# Mutating a nanobody against Lactococcus LacA

Target, LacA (possibly a single domain): MKTHKIVLTSMATLLIVSGTFLPSAKPEATTKTVSTYAGSTIMWSKNVVTFTYSGGSISKSSAIQNSGAIFPLNMSQKGIRKTQSSSSMQTYVGTYTGSGGIPTPWGNANLISQTRSLRTIIHGNGSYSGGWIN

Starting nanobody: QVKLEESGGGLVQAGRSLRLSCAASEHINDNYLIGWFRQAPGKERESVAVITVRGGPASYADSVKGRFTISRDNAKKTLYLQMNSLKPEDTAVYYCAAIDFSKPFSDSWGQGTQVTVSS

The two are predicted to dock like this:
């Protein structure tokens, strides 16, 4: 028949202080959502990027597109992709097609259209930047 | 950047007419969409009438079709809005705007002109 011992308990803890200061712990990870807004009140594009960072590094990110325009203008979302990634920096590029046209029985007359790419750069310190690249 | 200046607004009785003018500081090239927009108090800005610089059929808001006519005089660099059969619902600040599609969706706006339609 085996006897199990339950070991108590508290022991005096010796605090040993070395001659140098040691960093204790890294900052807790932060999740942040940022927006790169471009255009005007009547025709606009927005990259929306959510990322988690700590200690100068990005551990996770995702992105979506938003856009809007006042009729008869239109701003179509053509996709957002991560184009560059490192531990300290990531780049997202959202593509948007802005257009304006006048409908006729034969299709849109005098249609004006252009496609532009909007960049968002996120950093492991929580900062971000962005703007049109073309 | 083109500068725009509206004129011709005012107080008018319902059922009457006004003509708005928009003077441009320079010729507007073929990459522009130009038009009239309006904003009533407490409401979002909306399009009223839009054309391209090359001409062709205009786009009108449903609420103004058959009553409003946009036109342009290239020699005078002036855009017009003829507003007939005015209604109290047409009360707003009217803006002339030019949207340059050769730049990343750049726009230029006038200061606006008040139109007030009394019943």
């Amino acid at each position: 028949m085996k006897t199990h011992k339950i070991v108590l308990t508290s022991m005096a803890t010796l605090l040993i202080v070395s001659g140098t200061f040691l960093p204790s712990a890294k900052p807790e990870a932060t999740t942040k959502t940022v927006s790169t807004y471009a255009g005007s009140t009547i025709m606009w594009s927005k990259n929306v990027v959510t990322f988690t960072y700590s200690g100068g590094s990005i551990s996770k990110s995702s992105a979506i597109q938003n856009s809007g325009a006042i009729f008869p203008l239109n701003m179509s979302q053509k996709g957002i992709r991560k184009t560059q990634s490192s531990s300290s920096m990531q780049t997202y590029v959202g593509t948007y097609t802005g257009s304006g046209g006048i409908p006729t029985p034969w299709g849109n007359a005098n249609l004006i259209s252009q496609t532009r790419s909007l960049r968002t750069i996120i950093h492991g310190n929580g900062s971000y930047s962005g703007g049109w690249i073309n | 950047q083109v500068k725009l200046e509206e004129s011709g607004g005012g107080l008018v009785q319902a059922g009457r007419s006004l003509r708005l003018s928009c003077a441009a500081s320079e010729h507007i090239n073929d990459n522009y969409l130009i038009g009239w927009f309006r904003q009533a108090p407490g409401k979002e800005r909306e399009s009223v009438a839009v054309i391209t610089v090359r001409g062709g059929p205009a786009s009108y808001a449903d609420s103004v079709k058959g009553r409003f006519t946009i036109s342009r005089d290239n020699a005078k660099k002036t855009l017009y809005l003829q507003m007939n059969s005015l209604k109290p619902e047409d009360t707003a600040v009217y803006y002339c705007a030019a949207i340059d599609f050769s730049k990343p969706f750049s726009d230029s706006w006038g200061q606006g002109t008040q139109v007030t339609v009394s019943s």

The site combined target strands carrying Met43, Leu73, Met75, Gly98–Pro103, Leu111–Arg116 and Trp132 with loops around Gly39–Ile42 and Ile70–Pro72. The nanobody approached it with all three CDRs and part of its framework. Both chains are numbered sequentially, without an antibody scheme.

All structures and binding outcomes were computed, not measured. Each step was compared with the parent sequence, the best design up to that point.

## Step 1: Tyr32Leu/Val50Gly

Tyr32Leu/Val50Gly ranked far lower than the parent sequence, with no reliable pose. In CDR1, Tyr32 had only grazed target Ile112, while Val50 in CDR2 had rested on target Pro72. Glycine removes that side chain and may have loosened CDR2, though either mutation could have been responsible.

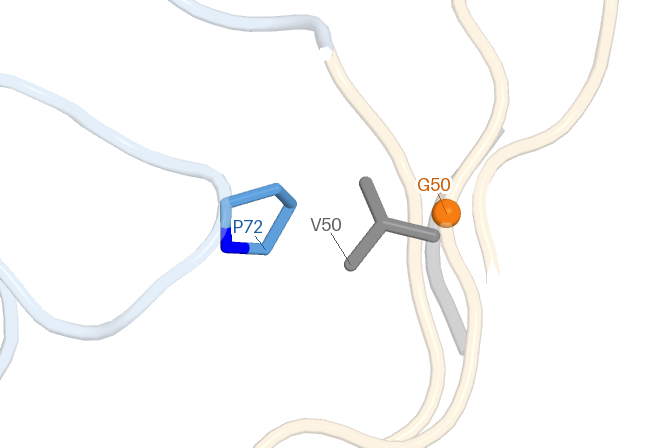
Val50Gly beside target Pro72, with the old side chain gray, the new residue orange and the target blue. The close-ups each come from a single predicted structure, whose polar contacts are dashed; the discussion ignores those that don't recur across predictions.

## Step 2: Asp100Asn/Ser102Asn

The CDR3 pair Asp100Asn/Ser102Asn scored about level with the parent sequence and was not kept. Asn100 lost a marginal contact with target Gln114. Asn102 preserved the hydrogen bond to target Arg116, which used the binder's backbone. Backbone bonds from binder Phe101 and Lys103 to target Gln114 disappeared without net cost.

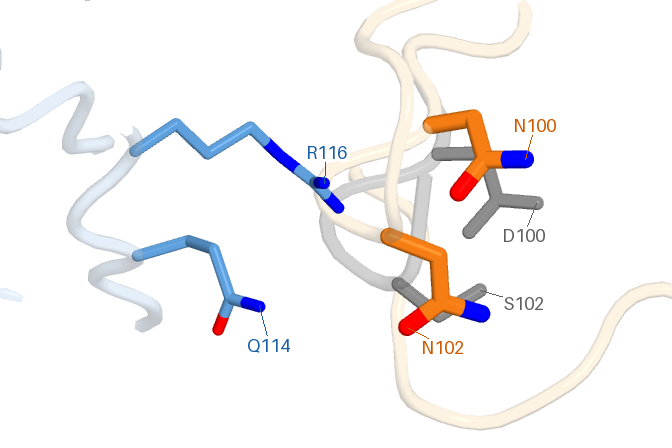
Ser102Asn and Asp100Asn with target Gln114 and Arg116.

## Step 3: Phe101Leu/Pro104Gln

Phe101Leu/Pro104Gln, also in CDR3, scored below the parent sequence and could not be placed confidently. Phe101 had covered target Met43, Ser99, Ile112 and Ser113, and Pro104 had lain against target Arg116 and Trp132. Leucine offers less surface and glutamine is polar, so both may have weakened this packing.

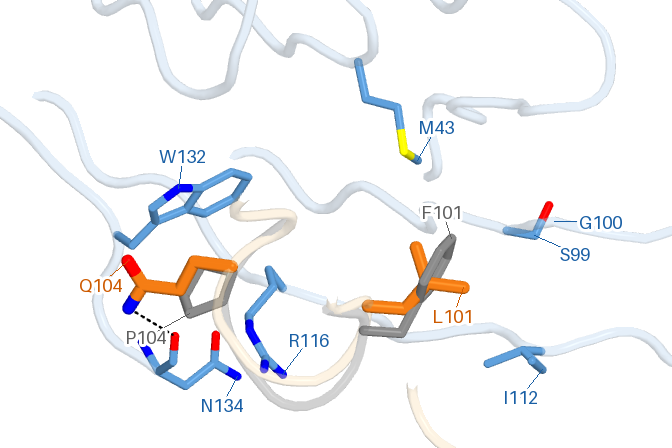
Phe101Leu and Pro104Gln near target Met43, Ile112, Arg116 and Trp132.

## Step 4: Tyr32Gln/Pro57Asn/Pro104Val

Tyr32Gln/Pro57Asn/Pro104Val left the ranking essentially unchanged, and the parent sequence stayed. Gln32 still brushed target Ile112. In CDR2, Asn57 kept target Ile102 but lost Ala109, while Val104 kept target Trp132 but lost Arg116. Neither proline appeared essential.

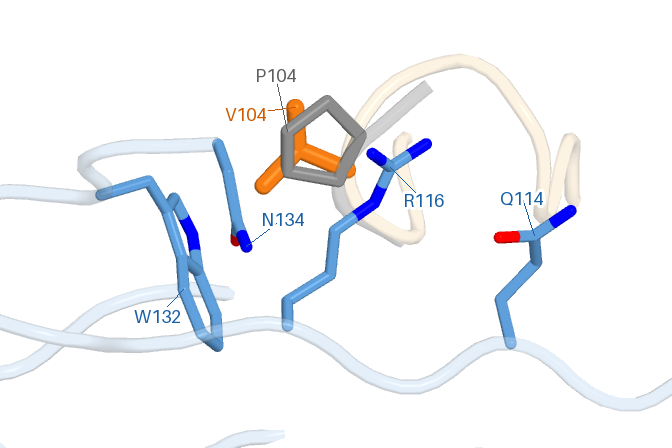
Pro104Val with target Gln114, Arg116, Trp132 and Asn134.

## Step 5: Tyr32Trp/Phe101Tyr

With Tyr32Trp/Phe101Tyr, the design ranked far lower and had no dependable pose. Tyrosine adds a hydroxyl to the closely packed ring at 101, perhaps with no room or polar partner for it. The bulkier Trp32 could also have interfered.

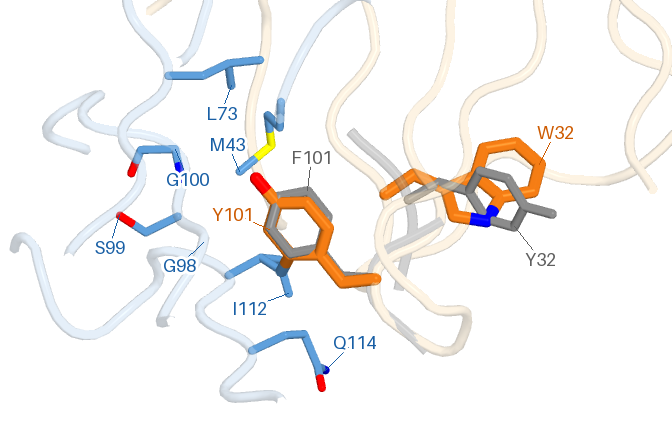
Phe101Tyr and Tyr32Trp near target Met43, Leu73, Ile112 and Gln114.

## Step 6: Gly55His/Ala58Val

Gly55His/Ala58Val in CDR2 ranked alongside the parent sequence and was set aside. His55 traded a backbone hydrogen bond to target Asn110 for packing on Leu111. Val58 reached target Ile102 and Leu111, where alanine had only skimmed Ile102. The extra packing may merely have offset the lost bond.

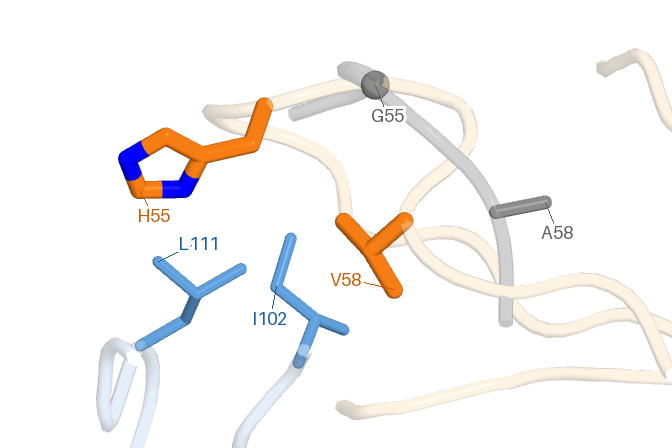
Ala58Val and Gly55His with target Ile102 and Leu111.

## Step 7: Gly55Asn/Asp107Gln

Gly55Asn/Asp107Gln ranked higher and became the parent sequence. In CDR3, Gln107 retained aspartate's hydrogen bond to target Ser40, packed on Ile42 and bonded to the backbone of Met43. Asn55 lost the bond to target Asn110 and made no lasting contact. Glutamine's longer reach and its ability to donate as well as accept hydrogen bonds were the likelier explanation, though it was not tested alone.

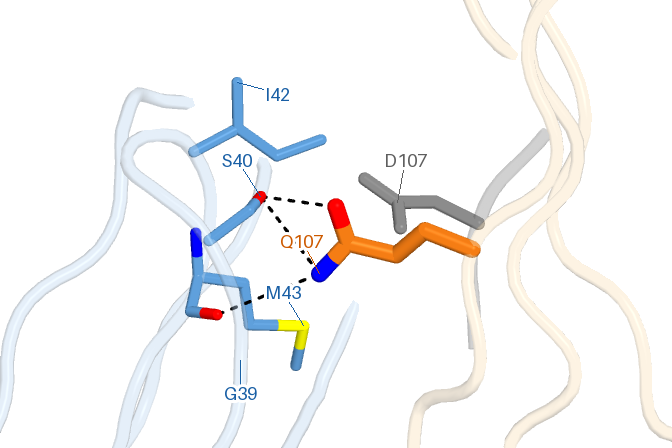
Asp107Gln with target Gly39, Ser40, Ile42 and Met43.

## Step 8: Asn31Lys/Leu33Phe

The CDR1 pair Asn31Lys/Leu33Phe scored below the parent sequence. Lys31 packed on target Ile112, which asparagine had grazed. Phe33 kept target Leu73 and Gly100 and added Pro72 and Gly101, but lost Ile112. Binder Thr52 also left target Leu111 and Ile112, suggesting that the larger ring disturbed CDR2.

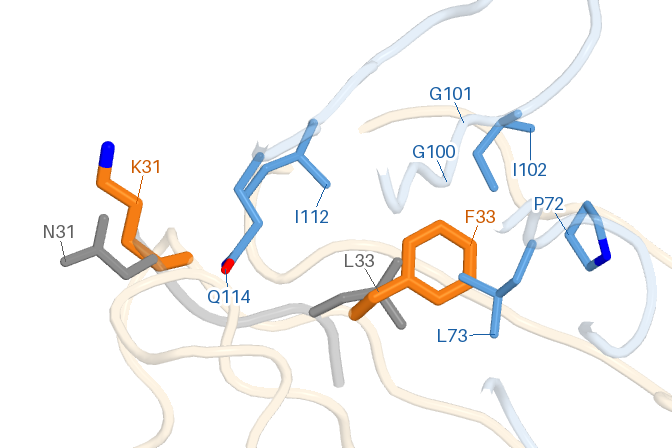
Leu33Phe and Asn31Lys near target Pro72, Leu73, Gly100 and Ile112.

## Step 9: Ala58His/Phe105Tyr

Ala58His/Phe105Tyr ranked much lower, and its pose was uncertain. Ala58 had been peripheral, whereas Phe105 in CDR3 had sat among target Met43, Met75, Gly98, Gln114, Arg116 and Trp132. Burying a hydroxyl there was plausibly costly, although His58 could have contributed.

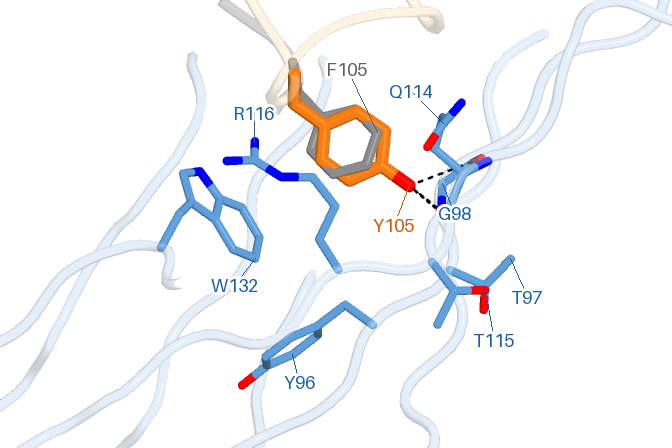
Phe105Tyr near target Gly98, Gln114, Arg116 and Trp132.

## Step 10: Val50Ile/Ser102Arg

Val50Ile/Ser102Arg scored far below the parent sequence, without a credible pose. Isoleucine may have crowded the spot where Val50 met target Pro72. Arg102 replaced a serine lying close to target Arg116, so charge repulsion was another possibility.

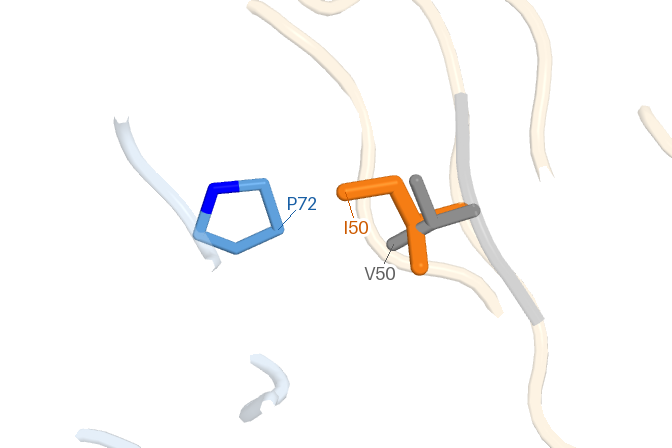
Val50Ile beside target Pro72, with the variant laid onto the earlier design's pose.

## Step 11: Pro57Ile/Ala58Pro/Gln107His

Pro57Ile/Ala58Pro/Gln107His ranked lower. Ile57 moved from target Ile102 to Asn110, and Pro58 remained marginal. His107 packed along target Gly39, Ser40, Ile42 and Met43 but lacked glutamine's hydrogen bonds, which packing apparently did not replace.

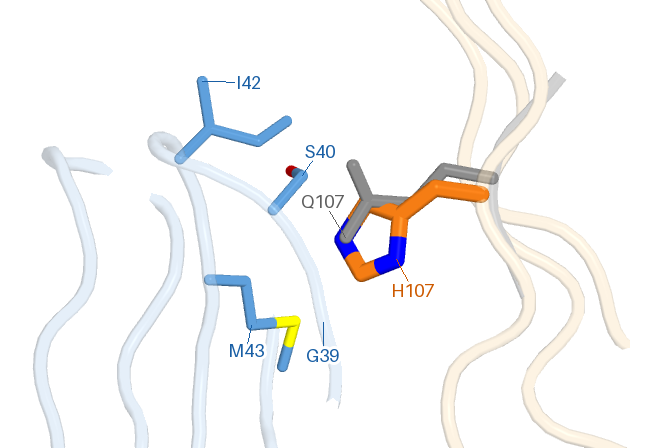
Gln107His with target Gly39, Ser40, Ile42 and Met43.

## Step 12: Pro57Ala/Ser102Gly/Ser106Leu

Pro57Ala/Ser102Gly/Ser106Leu scored above the parent sequence and replaced it. Ala57 shifted from target Ile102 to Leu111. Gly102, like serine, only brushed target Arg116, and neither residue at CDR3 position 106 made steady contact. Binder Phe37 gained target Leu73, while binder Val50 lost target Pro72. These contacts did not clearly explain the gain.

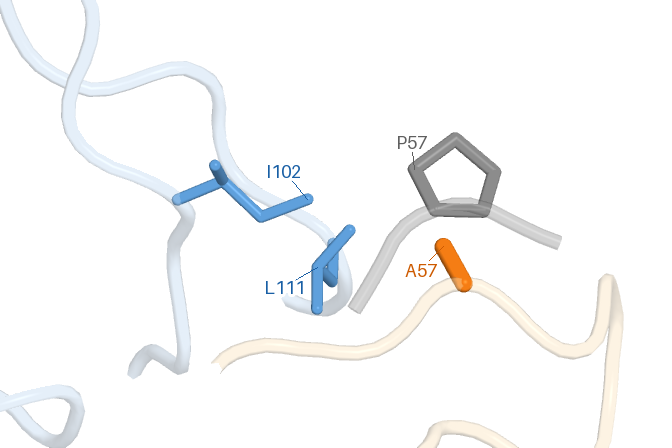
Pro57Ala with target Ile102 and Leu111.

## Step 13: Ala57Ile/Phe101Leu/Gln107His

Ala57Ile/Phe101Leu/Gln107His ranked far lower, and the pose shifted. Leu101 touched target Gly100 and Asn110, abandoning phenylalanine's contacts with Met43, Gly98, Ser99, Ile112 and Gln114. Ile57 lost target Leu111, and His107 bonded to target Ser40 but not the Met43 backbone. Losing the ring at 101 may have unseated CDR3.

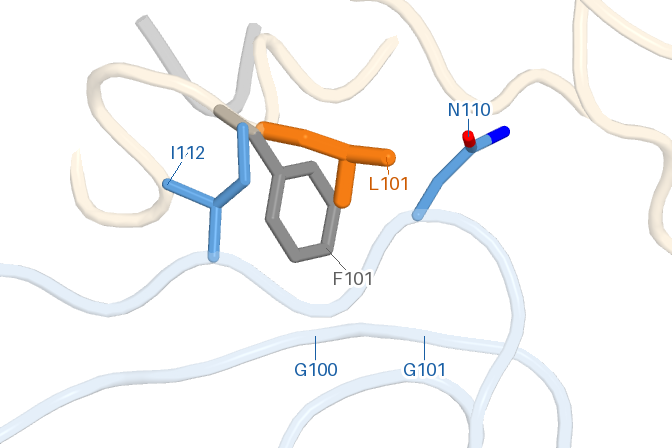
Phe101Leu near target Gly100, Gly101, Asn110 and Ile112, with the old binder laid onto the new pose.

## Step 14: Thr52Ile/Ile99Val

Thr52Ile/Ile99Val ranked higher and was carried forward as the parent sequence. Ile52 in CDR2 met target Leu111 and Ile112 as threonine had, but its wholly nonpolar side chain probably suited them better. Val99 in CDR3 kept target Met43 and exchanged Leu73 for Ile42. Binder Phe101 also gained a backbone bond to target Arg116. The two mutations could not be credited separately.

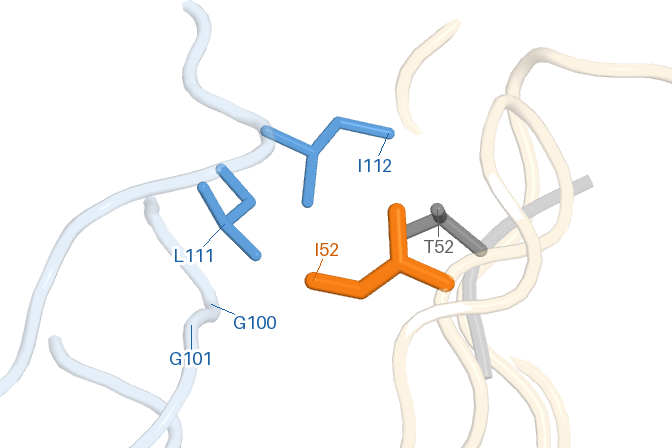
Thr52Ile with target Gly100, Gly101, Leu111 and Ile112.

## Step 15: Ser59Phe/Lys103Pro

Ser59Phe/Lys103Pro scored below the parent sequence. In CDR2, Phe59 left target Ile102 for Phe71, Pro72 and Pro103. Pro103 of the binder, like lysine, hardly touched the target, but may have reshaped CDR3: binder Phe101 switched its backbone bond from target Arg116 to Gln114.

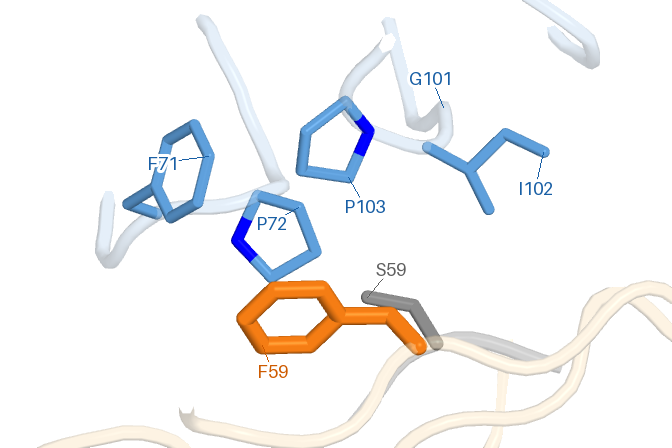
Ser59Phe near target Phe71, Pro72, Ile102 and Pro103.

## Step 16: Phe101Val/Gln107Arg

Phe101Val/Gln107Arg ranked far lower and yielded no trustworthy pose. Valine was probably too small to span target Met43, Ile112 and Gln114 as the ring had. Arginine, longer and charged, may not have reproduced glutamine's bonds to target Ser40 and Met43.

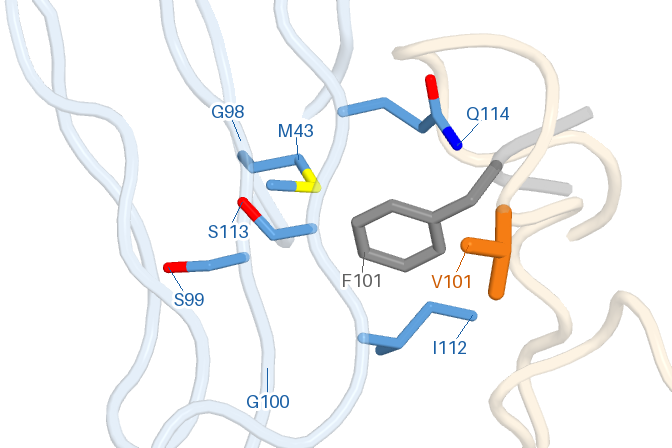
Phe101Val near target Met43, Ile112 and Gln114, with the variant laid onto the earlier design's pose.

## Step 17: Asp30Tyr/Ile52Arg

Asp30Tyr/Ile52Arg scored far below the parent sequence. CDR1 position 30 barely reached target Ile112 with either residue. Arg52 bonded to the backbone of target Leu111 and still touched Ile112, but put a charge against a hydrophobic patch, a likely penalty. Binder Val99 also lost target Ile42 and Met43.

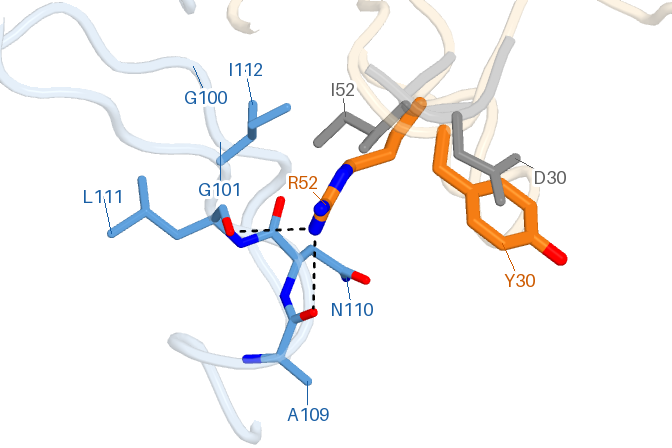
Ile52Arg and Asp30Tyr near target Asn110, Leu111 and Ile112.

## The best design

The design from step 14 was the best, ranking far higher than the start with a confidently predicted interface. It carried Thr52Ile/Gly55Asn/Pro57Ala/Ile99Val/Ser102Gly/Ser106Leu/Asp107Gln.

Final nanobody: QVKLEESGGGLVQAGRSLRLSCAASEHINDNYLIGWFRQAPGKERESVAVIIVRNGAASYADSVKGRFTISRDNAKKTLYLQMNSLKPEDTAVYYCAAVDFGKPFLQSWGQGTQVTVSS

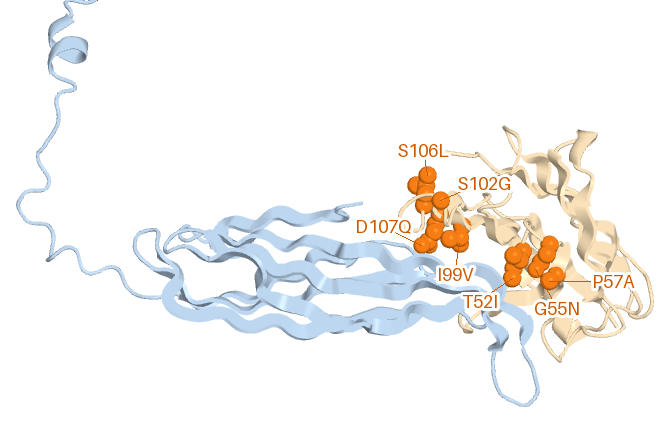
The final complex, with the target pale blue, the binder pale orange and side chains that differ from the start as orange spheres.

## What the target wants

The predictions favored phenylalanine at binder positions 101 and 105, covering the target strands around Met43, Gly98 and Gln114. Every design that replaced either ranked lower, even with tyrosine, although other mutations always came along. They also favored glutamine at 107 for hydrogen bonds to target Ser40 and Met43, and isoleucine at 52 against target Leu111 and Ile112.

Binder Leu33, Val99 and Pro104 supplied further nonpolar packing, while framework Phe37, Arg45, Ser47 and Trp109 held the target loops around Ile42 and Ile70. Binder positions 55, 57 and 104 tolerated some variation.

The predictions argued against arginine at binder positions 52, 102 or 107, histidine at 107, phenylalanine at 33 or 59, and replacing Val50, with the same caveat about accompanying mutations. Matching side-chain size and polarity to the surface appeared to matter more than adding contacts.